# Shaping a minibinder for the toxin RatA

A protein surface that mixes greasy side chains with charged ones poses a double problem. A binder has to cover the nonpolar groups closely without stranding the polar ones away from water or a partner. The site considered here, made largely of loops and helical stretches, belongs to the ribosome association toxin RatA from an unclassified member of the Porticoccaceae. The sequence used may be a single domain of that protein.

Target sequence: MVCSMSVVSVSREINTSKSALWQLISSEGNLEKFHPFCKKNEVISWSGKTSEDKLTYLNNRTFIRKWNSWEESNGYTLTISNTRFSADVDWSITGNTKKSSITISIRPNFLPNNPIAQWFAFNLLIKHRLRNYLDHVLTGLNDFLITDTKVSANQYGVHPWFS

Starting minibinder, 74 residues: PSIAEIIAVLAAVIIILLLDRAREELRRRKDEDDDDDDDDEEIEAIIEILYNLDFKLMAKLFNYGNPDVEDELE

Predicted starting complex, target first:
Amino acid sequence: MVCSMSVVSVSREINTSKSALWQLISSEGNLEKFHPFCKKNEVISWSGKTSEDKLTYLNNRTFIRKWNSWEESNGYTLTISNTRFSADVDWSITGNTKKSSITISIRPNFLPNNPIAQWFAFNLLIKHRLRNYLDHVLTGLNDFLITDTKVSANQYGVHPWFS
Amino acid sequence: PSIAEIIAVLAAVIIILLLDRAREELRRRKDEDDDDDDDDEEIEAIIEILYNLDFKLMAKLFNYGNPDVEDELE
């Protein structure tokens, strides 16, 4: 039996309303505003749970995001992939009119099938790279929501996969 | 479980971590040697090669023994 417990989750509290947070993450091309590793975010279709877009990272690597679920005001799930790699992503928000919280969870679908090999790959390498990635994305999200200023490329440092 | 797969994954992890160190050192040297623009271009090219090796190594070694994963990274 293949264990699917290899998930990385990062959360951030933000001094902005749940509505403002949802309005941002549910908008077309939103990654260009806050994502520090995003070079271009091009919408293919924008229709809730059947939405698709393209994310081009700073080093020109390109991935397709395909939504699987969409819960208005509360979050959504999607799969990000290219020809070699894919991962399932969950964006979940909570909050009220004054404060909000967001959790992004990533489950990589490219880990070895062997459970022992999977544990080593995830715990020695993949977990740390994904956590660092999500920390930077959420820092950019927070900074954009608070300052209304577009986040610059690599504003919080470079990443080995995307810069 | 295949011991060969486990060894291949551990070797890949070690190599990738060494690539991280090499990229960090190259970026540090680039920052210190701002007076020579030709070195900056060579350093950026080497850094790009190391990024591509990271992804290529992950694709091949983490999918060890899986024939459905193509060798398209050449």

All structures and effects below came from a structure prediction model rather than from measurement, and real binding may differ. At each step, a script made substitutions in the binder, and the variant was compared with the best design so far.

## Step 1: S2I, V9T, D54E and E72S

The substitutions fell in the binder's opening loop (S2I), first helix (V9T), second helix (D54E) and third helix (E72S). The starting design had no reliable placement on RatA, so the old residues had no assignable contacts.

The variant was predicted to bind far better and became the best design so far, carrying all four substitutions forward. T9 rested against the target's A117 and A121, and E54 formed a hydrogen bond with the target's W161. I2 and S72 only grazed target residues N114 and T83, respectively. A small side chain facing alanines and an acid accepting a hydrogen bond from tryptophan both made chemical sense, but no substitution could be credited individually.

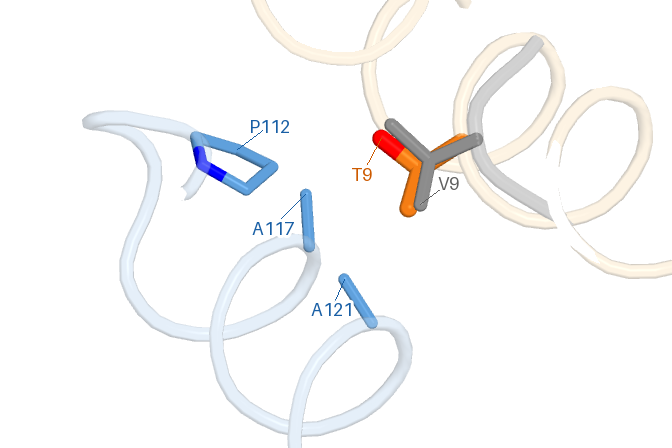
V9T beside target residues P112, A117 and A121, with the old side chain gray, the new one orange and the target's residues blue. Throughout, dashed lines are the polar contacts of just the one model drawn; only those that persist from model to model count as bonds in the text.

## Step 2: Y51M

Y51, in the second helix, lay against the target's R61 and W161 and made a hydrogen bond to the W161 backbone.

With methionine there, computed binding probably went down, and tyrosine was kept. M51 touched the target's N59 instead. Elsewhere, binder E54 gained a salt bridge to the target's R129, while binder M58 lost the target's F110. Methionine has neither a flat ring nor a hydroxyl, so it likely could not replace tyrosine's combination of packing and hydrogen bonding.

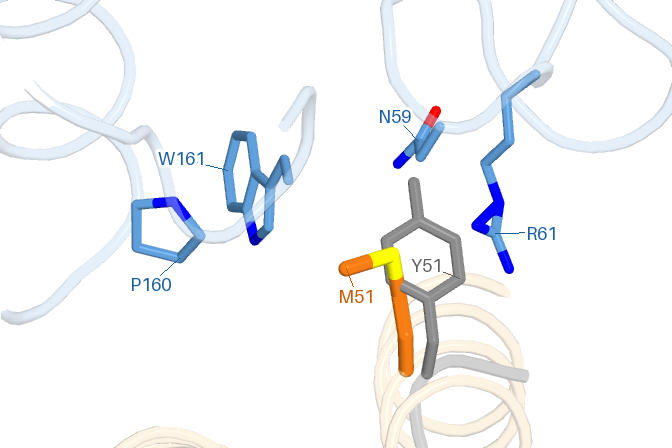
Y51M with target residues N59, R61, P160 and W161.

## Step 3: L10I, V13F, I16V and M58I

In the first helix, L10 contacted the target's F120, while V13 and I16 met the target's L125. M58, in the second helix, lay against target residues F85, F110 and W161.

Together these substitutions were computed to be highly unfavorable and were discarded. The model could no longer place the binder with confidence. Every new side chain was still hydrophobic, which suggested that size and branching mattered as well, although the responsible position remained unknown.

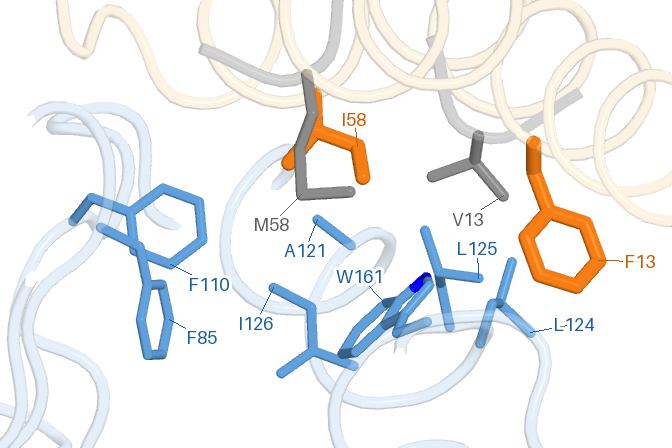
M58I and V13F among target residues including F85, F110, L125 and W161.

## Step 4: E54R, F55W, M58L and F62L

These substitutions all lay in the second helix. E54 was hydrogen bonded to the target's W161, F55 touched the target's F85 and W161, and M58 touched both of those and F110. F62 nestled among target residues F110, P112, A121 and I126.

Predicted affinity was much lower, no dependable pose remained, and the set was dropped. Reversing a charge while reshaping the neighboring nonpolar face offered several possible causes, which could not be separated.

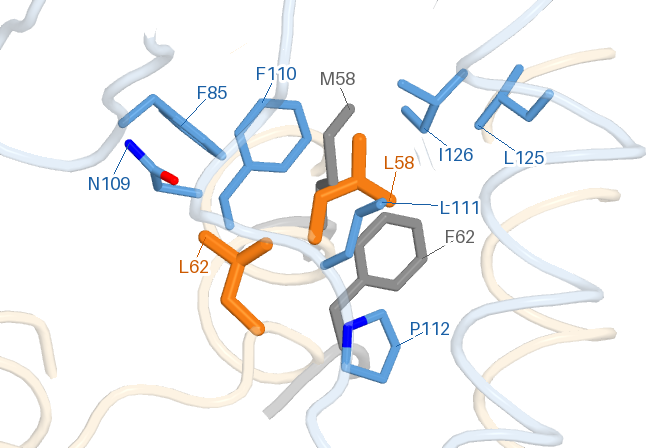
F62L and M58L with target residues including F85, F110, P112 and I126.

## Step 5: L10Y

Leucine 10 of the first helix sat against the ring of the target's F120.

The modelled interface deteriorated sharply with tyrosine, so leucine stayed. Y10 contacted the target's L124 in place of F120, and binder M58 lost touch with the target's F110. A longer, rigid side chain with a polar tip probably fitted this nonpolar spot poorly, disturbing the packing of the second helix as well.

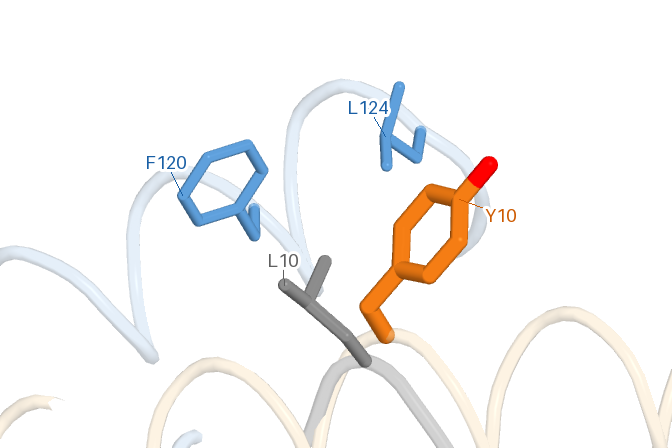
L10Y beside target residues F120 and L124.

## Step 6: P1D

The proline at the start of the binder's opening loop had no lasting contact with RatA.

Computed binding went down with aspartate, and the substitution was set aside. D1 made no lasting contact either. Binder E54 gained a salt bridge to the target's R129, but binder L17 and M58 lost the target's L125 and F110, respectively. The contacts did not explain how this terminal residue exerted its effect.

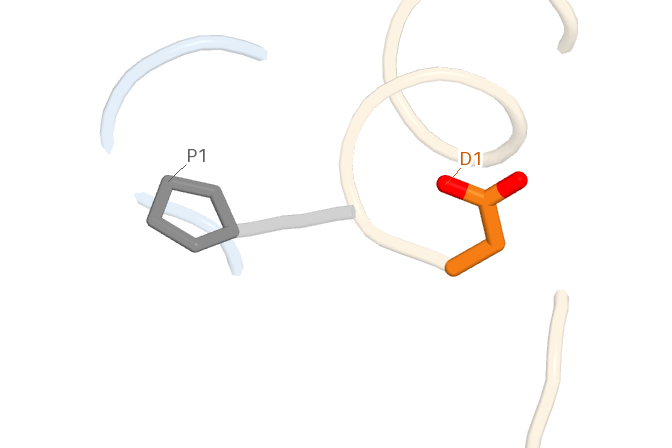
P1D, with no target residue near enough to be drawn.

## Step 7: E74D

E74, in the loop ending the binder, only brushed the target's T83 and R84.

Shortening it to aspartate was computed to be probably unfavorable, and glutamate remained. D74 kept the negative charge but had no persistent contact with the target. Reduced reach toward the target's R84 was a possible reason, though the original contact was too faint to support a firm one.

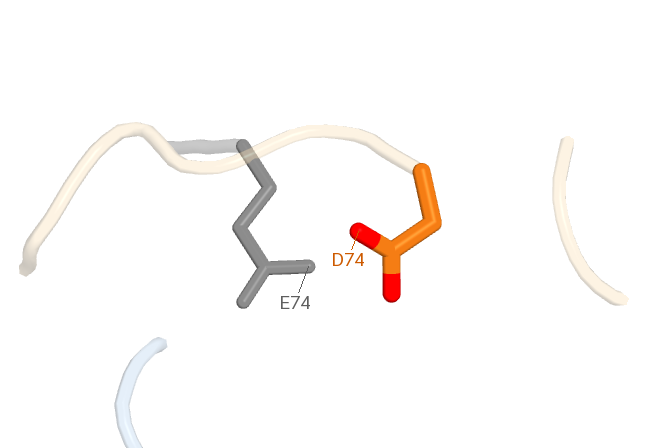
E74D, with no target residue within drawing distance.

## Step 8: F55A

The ring of F55, in the second helix, lay against the target's aromatic residues F85 and W161.

The alanine variant was predicted to bind far worse and was rejected. A55 scarcely reached the target's R84 and F85, and it lost W161 altogether. New contacts from binder D20 to target P160 and from binder A59 to target R84 did not compensate. A methyl group most likely left unfilled the space where the ring had buried a broad nonpolar surface.

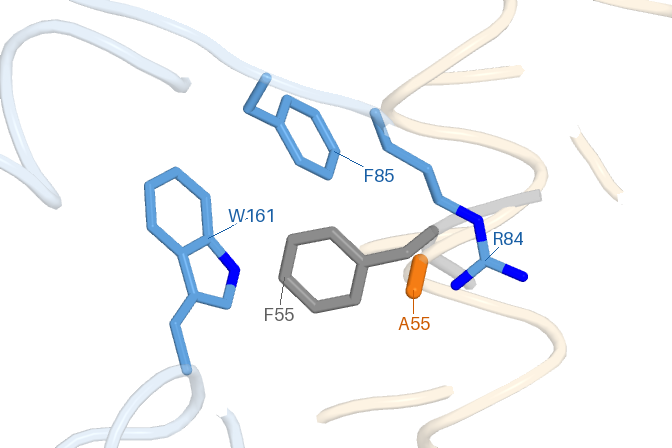
F55A with target residues R84, F85 and W161.

## Step 9: P1Q, D39E, E48R and Y51K

P1 and the second helix's D39 had no stable partners on RatA. Farther along that helix, E48 formed a salt bridge with the target's R61, and Y51 contacted the target's R61 and W161.

Computed binding fell steeply, the binder had no convincing placement, and none of the substitutions was retained. Positive charges at 48 and 51 could have repelled the target's R61, but this remained an inference from a combined change.

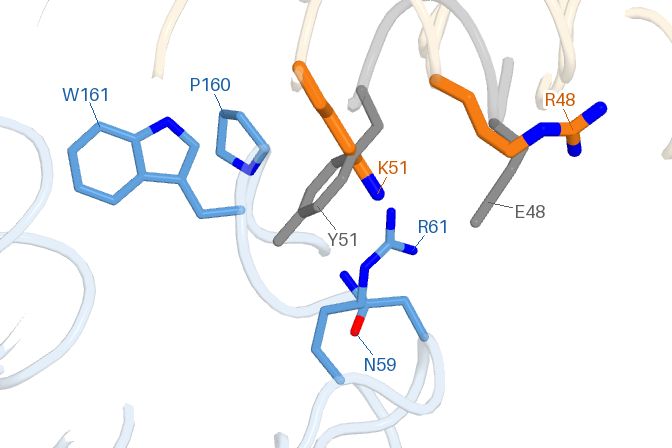
Y51K and E48R with target residues N59, R61, P160 and W161.

## Step 10: I6L, L10V, F62Y and S72R

I6 and L10 of the first helix shared the target's F120, with I6 also touching the target's I116. F62 occupied its nonpolar niche by the target's F110 and I126, and S72 in the third helix grazed the target's T83.

Predicted affinity was far lower, with no trustworthy pose, so the best design so far stood. Altered packing around the target's F120 or a poorly accommodated hydroxyl at binder position 62 might have contributed. Neither was tested alone.

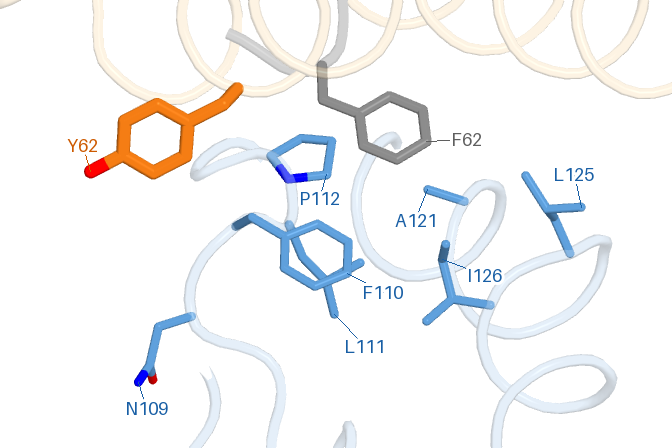
F62Y among target residues including F110, L111, P112 and I126.

## Step 11: E48Y

This substitution replaced the second-helix glutamate that paired with the target's R61.

The modelled interface deteriorated, and E48 was kept. Y48 found no regular partner. Binder Y51 also lost the target's R61, and binder R23 lost its hydrogen bond to the backbone of target P160. Some contacts appeared, including binder V13 with target L124, but the outcome suggested that the charge pair had helped hold this part of the interface in position.

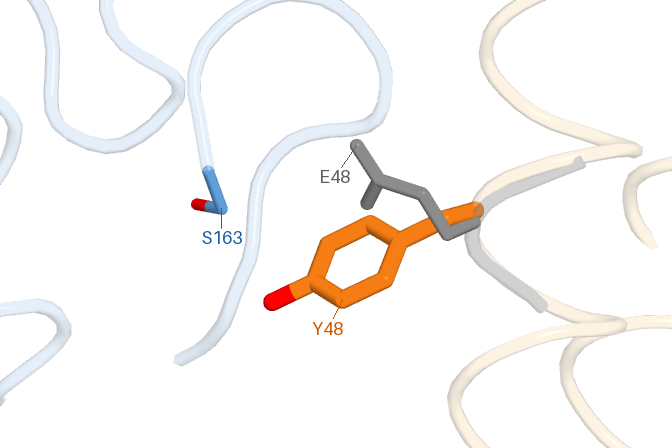
E48Y with target residue S163.

## Step 12: I2A, E54M, A59F and E74K

Near the binder's ends, I2 skimmed the target's N114, and E74 skimmed the target's T83 and R84. In the second helix, E54 was hydrogen bonded to the target's W161, and A59 sat against the target's F85.

The combination was computed to be strongly unfavorable and was abandoned, having yielded no credible pose. Phenylalanine may have crowded a space suited to alanine, or the loss of the acidic groups may have mattered. The step could not distinguish these possibilities.

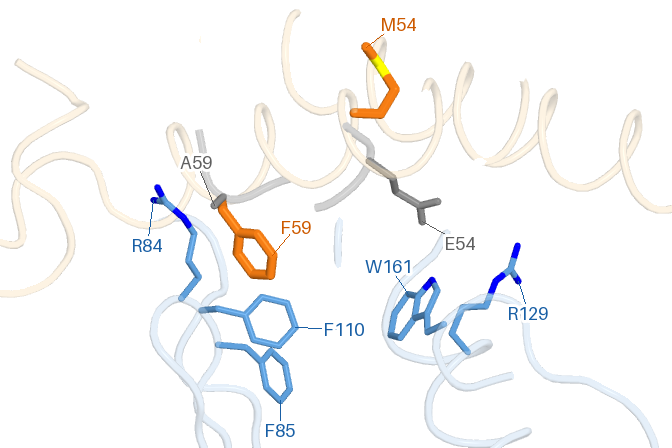
A59F and E54M with target residues R84, F85, F110, R129 and W161.

## Step 13: D20E, Y51Q, F62Q and D71L

D20, in the first helix, formed a salt bridge with the target's R129. Y51 lay against the target's R61 and W161, and F62 against the nonpolar group around the target's F110. D71, in the third helix, had no consistent contact.

This variant was predicted to bind much worse and was not adopted. The binder shifted on the target. E20 kept the salt bridge and added target P160 and W161, Q51 moved to target R84, and L71 remained without a partner. Q62 still touched target F110 and made hydrogen bonds involving the backbone at target N109 and N113.

In the shifted pose, binder L10 lost target F120, binder E48 lost its salt bridge, and binder R23 approached the like charge of target R61. Exchanging aromatic rings for polar amides plausibly loosened the fit, although no single substitution could be blamed.

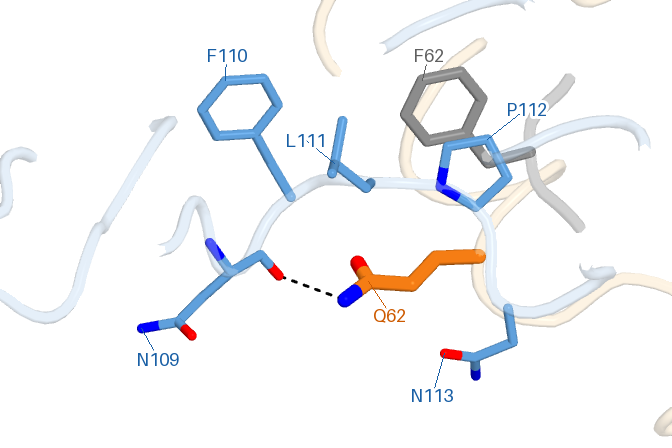
F62Q with target residues N109, F110, L111, P112 and N113.

## Step 14: E74N

The binder's terminal glutamate, in marginal contact with the target's T83 and R84, was exchanged for a neutral amide.

Predicted affinity was lower, and E74 stayed. Like aspartate in step 7, asparagine made no sustained contact. Both are shorter than glutamate, so length may have mattered, but such weak contacts explained little.

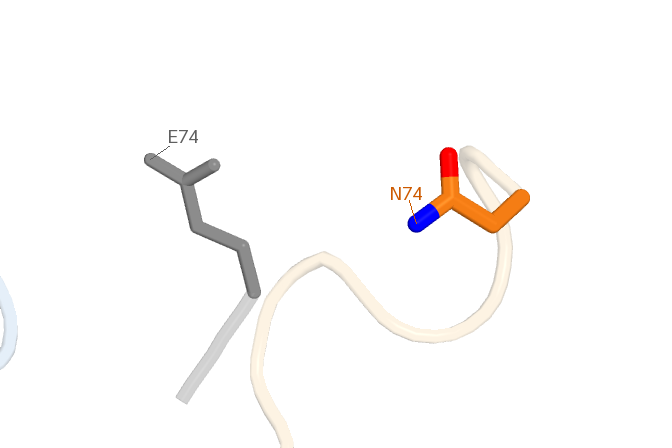
E74N, with no target residue close enough to appear.

## Step 15: D20E

Here the first-helix aspartate that paired with the target's R129 was lengthened by a methylene group, with no other substitution.

Computed binding went up, and the variant became the best design so far. E20 preserved the salt bridge, rested against the target's P160 and formed a hydrogen bond with the target's W161. Binder E54 gave up its own bond to that tryptophan, while binder M58 gained the target's I126. The extra reach apparently let one carboxylate serve both arginine and tryptophan. The same substitution had been present in step 13, where its companions presumably masked its benefit.

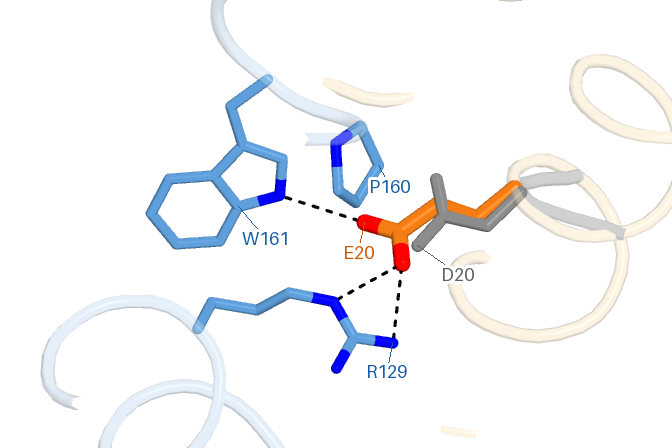
D20E with target residues R129, P160 and W161.

## Step 16: L17Y, E20P, Y51H and L73E

In the first helix, L17 touched the target's L125, and E20 engaged the target's R129, P160 and W161. Y51 contacted the target's R61 and W161, while L73 in the third helix just reached the target's R84.

Predicted affinity dropped greatly, the binder's position became uncertain, and the set was rejected. Proline removes the carboxylate and tends to disrupt a helix, making E20P a reasonable suspect, though not an isolated cause.

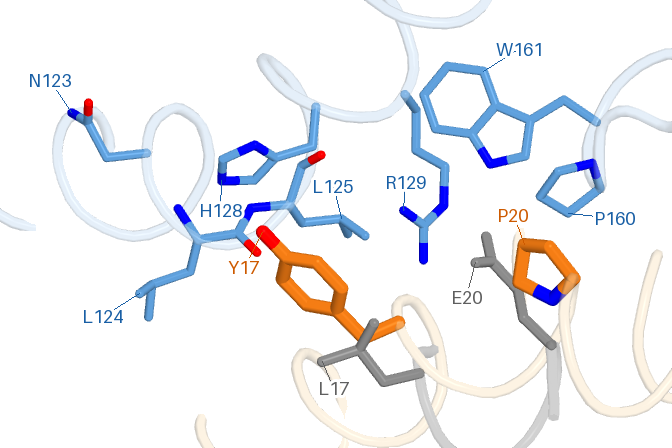
L17Y and E20P with target residues including L125, R129, P160 and W161.

## Step 17: R27F

R27, farther along the first helix, had no enduring contact with RatA.

Phenylalanine was computed to be unfavorable, so arginine was retained. F27 made only a glancing contact with the target's S163. Binder E54 regained its hydrogen bond to target W161, but binder Y51 lost its bond to that residue's backbone. Binder M58 and F62 also lost target I126 and L111, respectively. The new ring seemed to bury little while unsettling contacts elsewhere, by a route that was unclear.

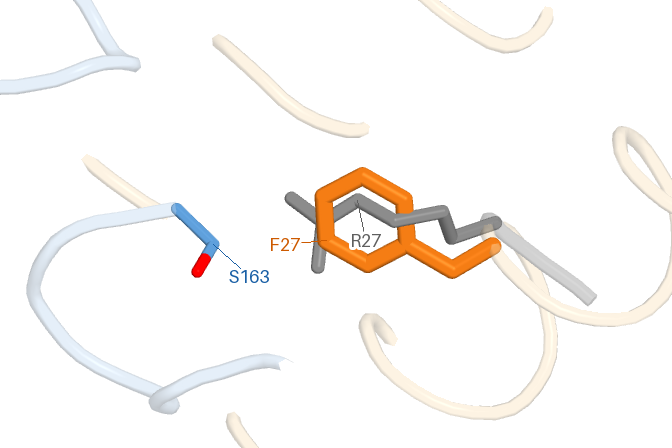
R27F beside target residue S163.

## Step 18: P1T, E20V, Y51H and M58L

P1 had no regular partner, whereas E20 and Y51 both made hydrogen bonds to the target's W161, and E20 also paired with the target's R129. M58 lay against target residues F85, F110 and I126.

The modelled interface deteriorated severely, leaving no well-defined pose, and the substitutions were discarded. Valine cannot form a salt bridge, and histidine lacks tyrosine's reach, but their effects could not be separated from the others.

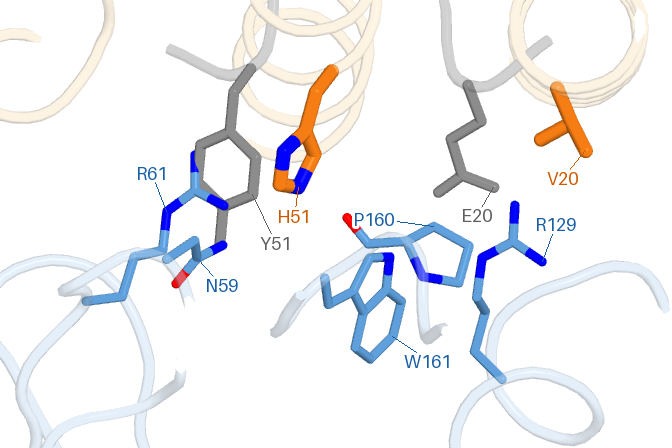
Y51H and E20V with target residues N59, R61, R129, P160 and W161.

## The final design

The best design overall was that of step 15, carrying S2I, V9T, D20E, D54E and E72S. It had a confidently modelled interface and was predicted to bind far better than the starting design.

Final sequence: PIIAEIIATLAAVIIILLLERAREELRRRKDEDDDDDDDDEEIEAIIEILYNLEFKLMAKLFNYGNPDVEDSLE

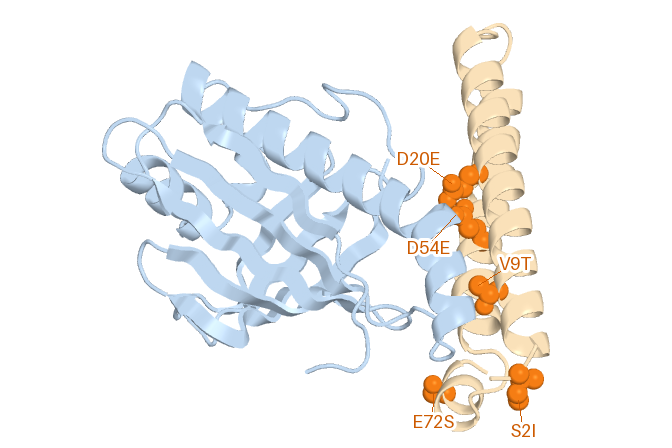
The final complex, with the target pale blue, the binder pale orange and the side chains that differ from the start shown as orange spheres.

## What the predictions favor at this site

The predictions favored a closely fitted nonpolar face across two binder helices. On the first, I6, T9, L10, V13, I16 and L17 covered target residues I116, A117, F120, A121 and L125 with small or aliphatic side chains. On the second, F55, M58, A59 and F62 covered the region formed by the target's F85, F110, I126 and W161. Single substitutions supported leucine over tyrosine at binder position 10 and a large ring over alanine at 55. The case for M58, A59 and F62 rested only on their contacts and on combined changes.

Around that face, the predictions favored polar groups of suitable charge and length. Glutamate at binder position 20 reached the target's R129 and W161, and glutamate at 48 paired with the target's R61. Less certainly, tyrosine was preferred at 51, where it both packed and made a hydrogen bond. Binder E5, R23 and N52 added hydrogen bonds to target N114, P160 and R61, respectively, but were never varied.

The predictions argued against overfilling or hollowing out the nonpolar face, removing the acid facing the target's R61, and changing several fitted side chains together. They also argued against treating peripheral residues as free to vary, since substitutions at binder positions 1, 27 and 74 lowered predicted affinity despite little or no direct contact with RatA.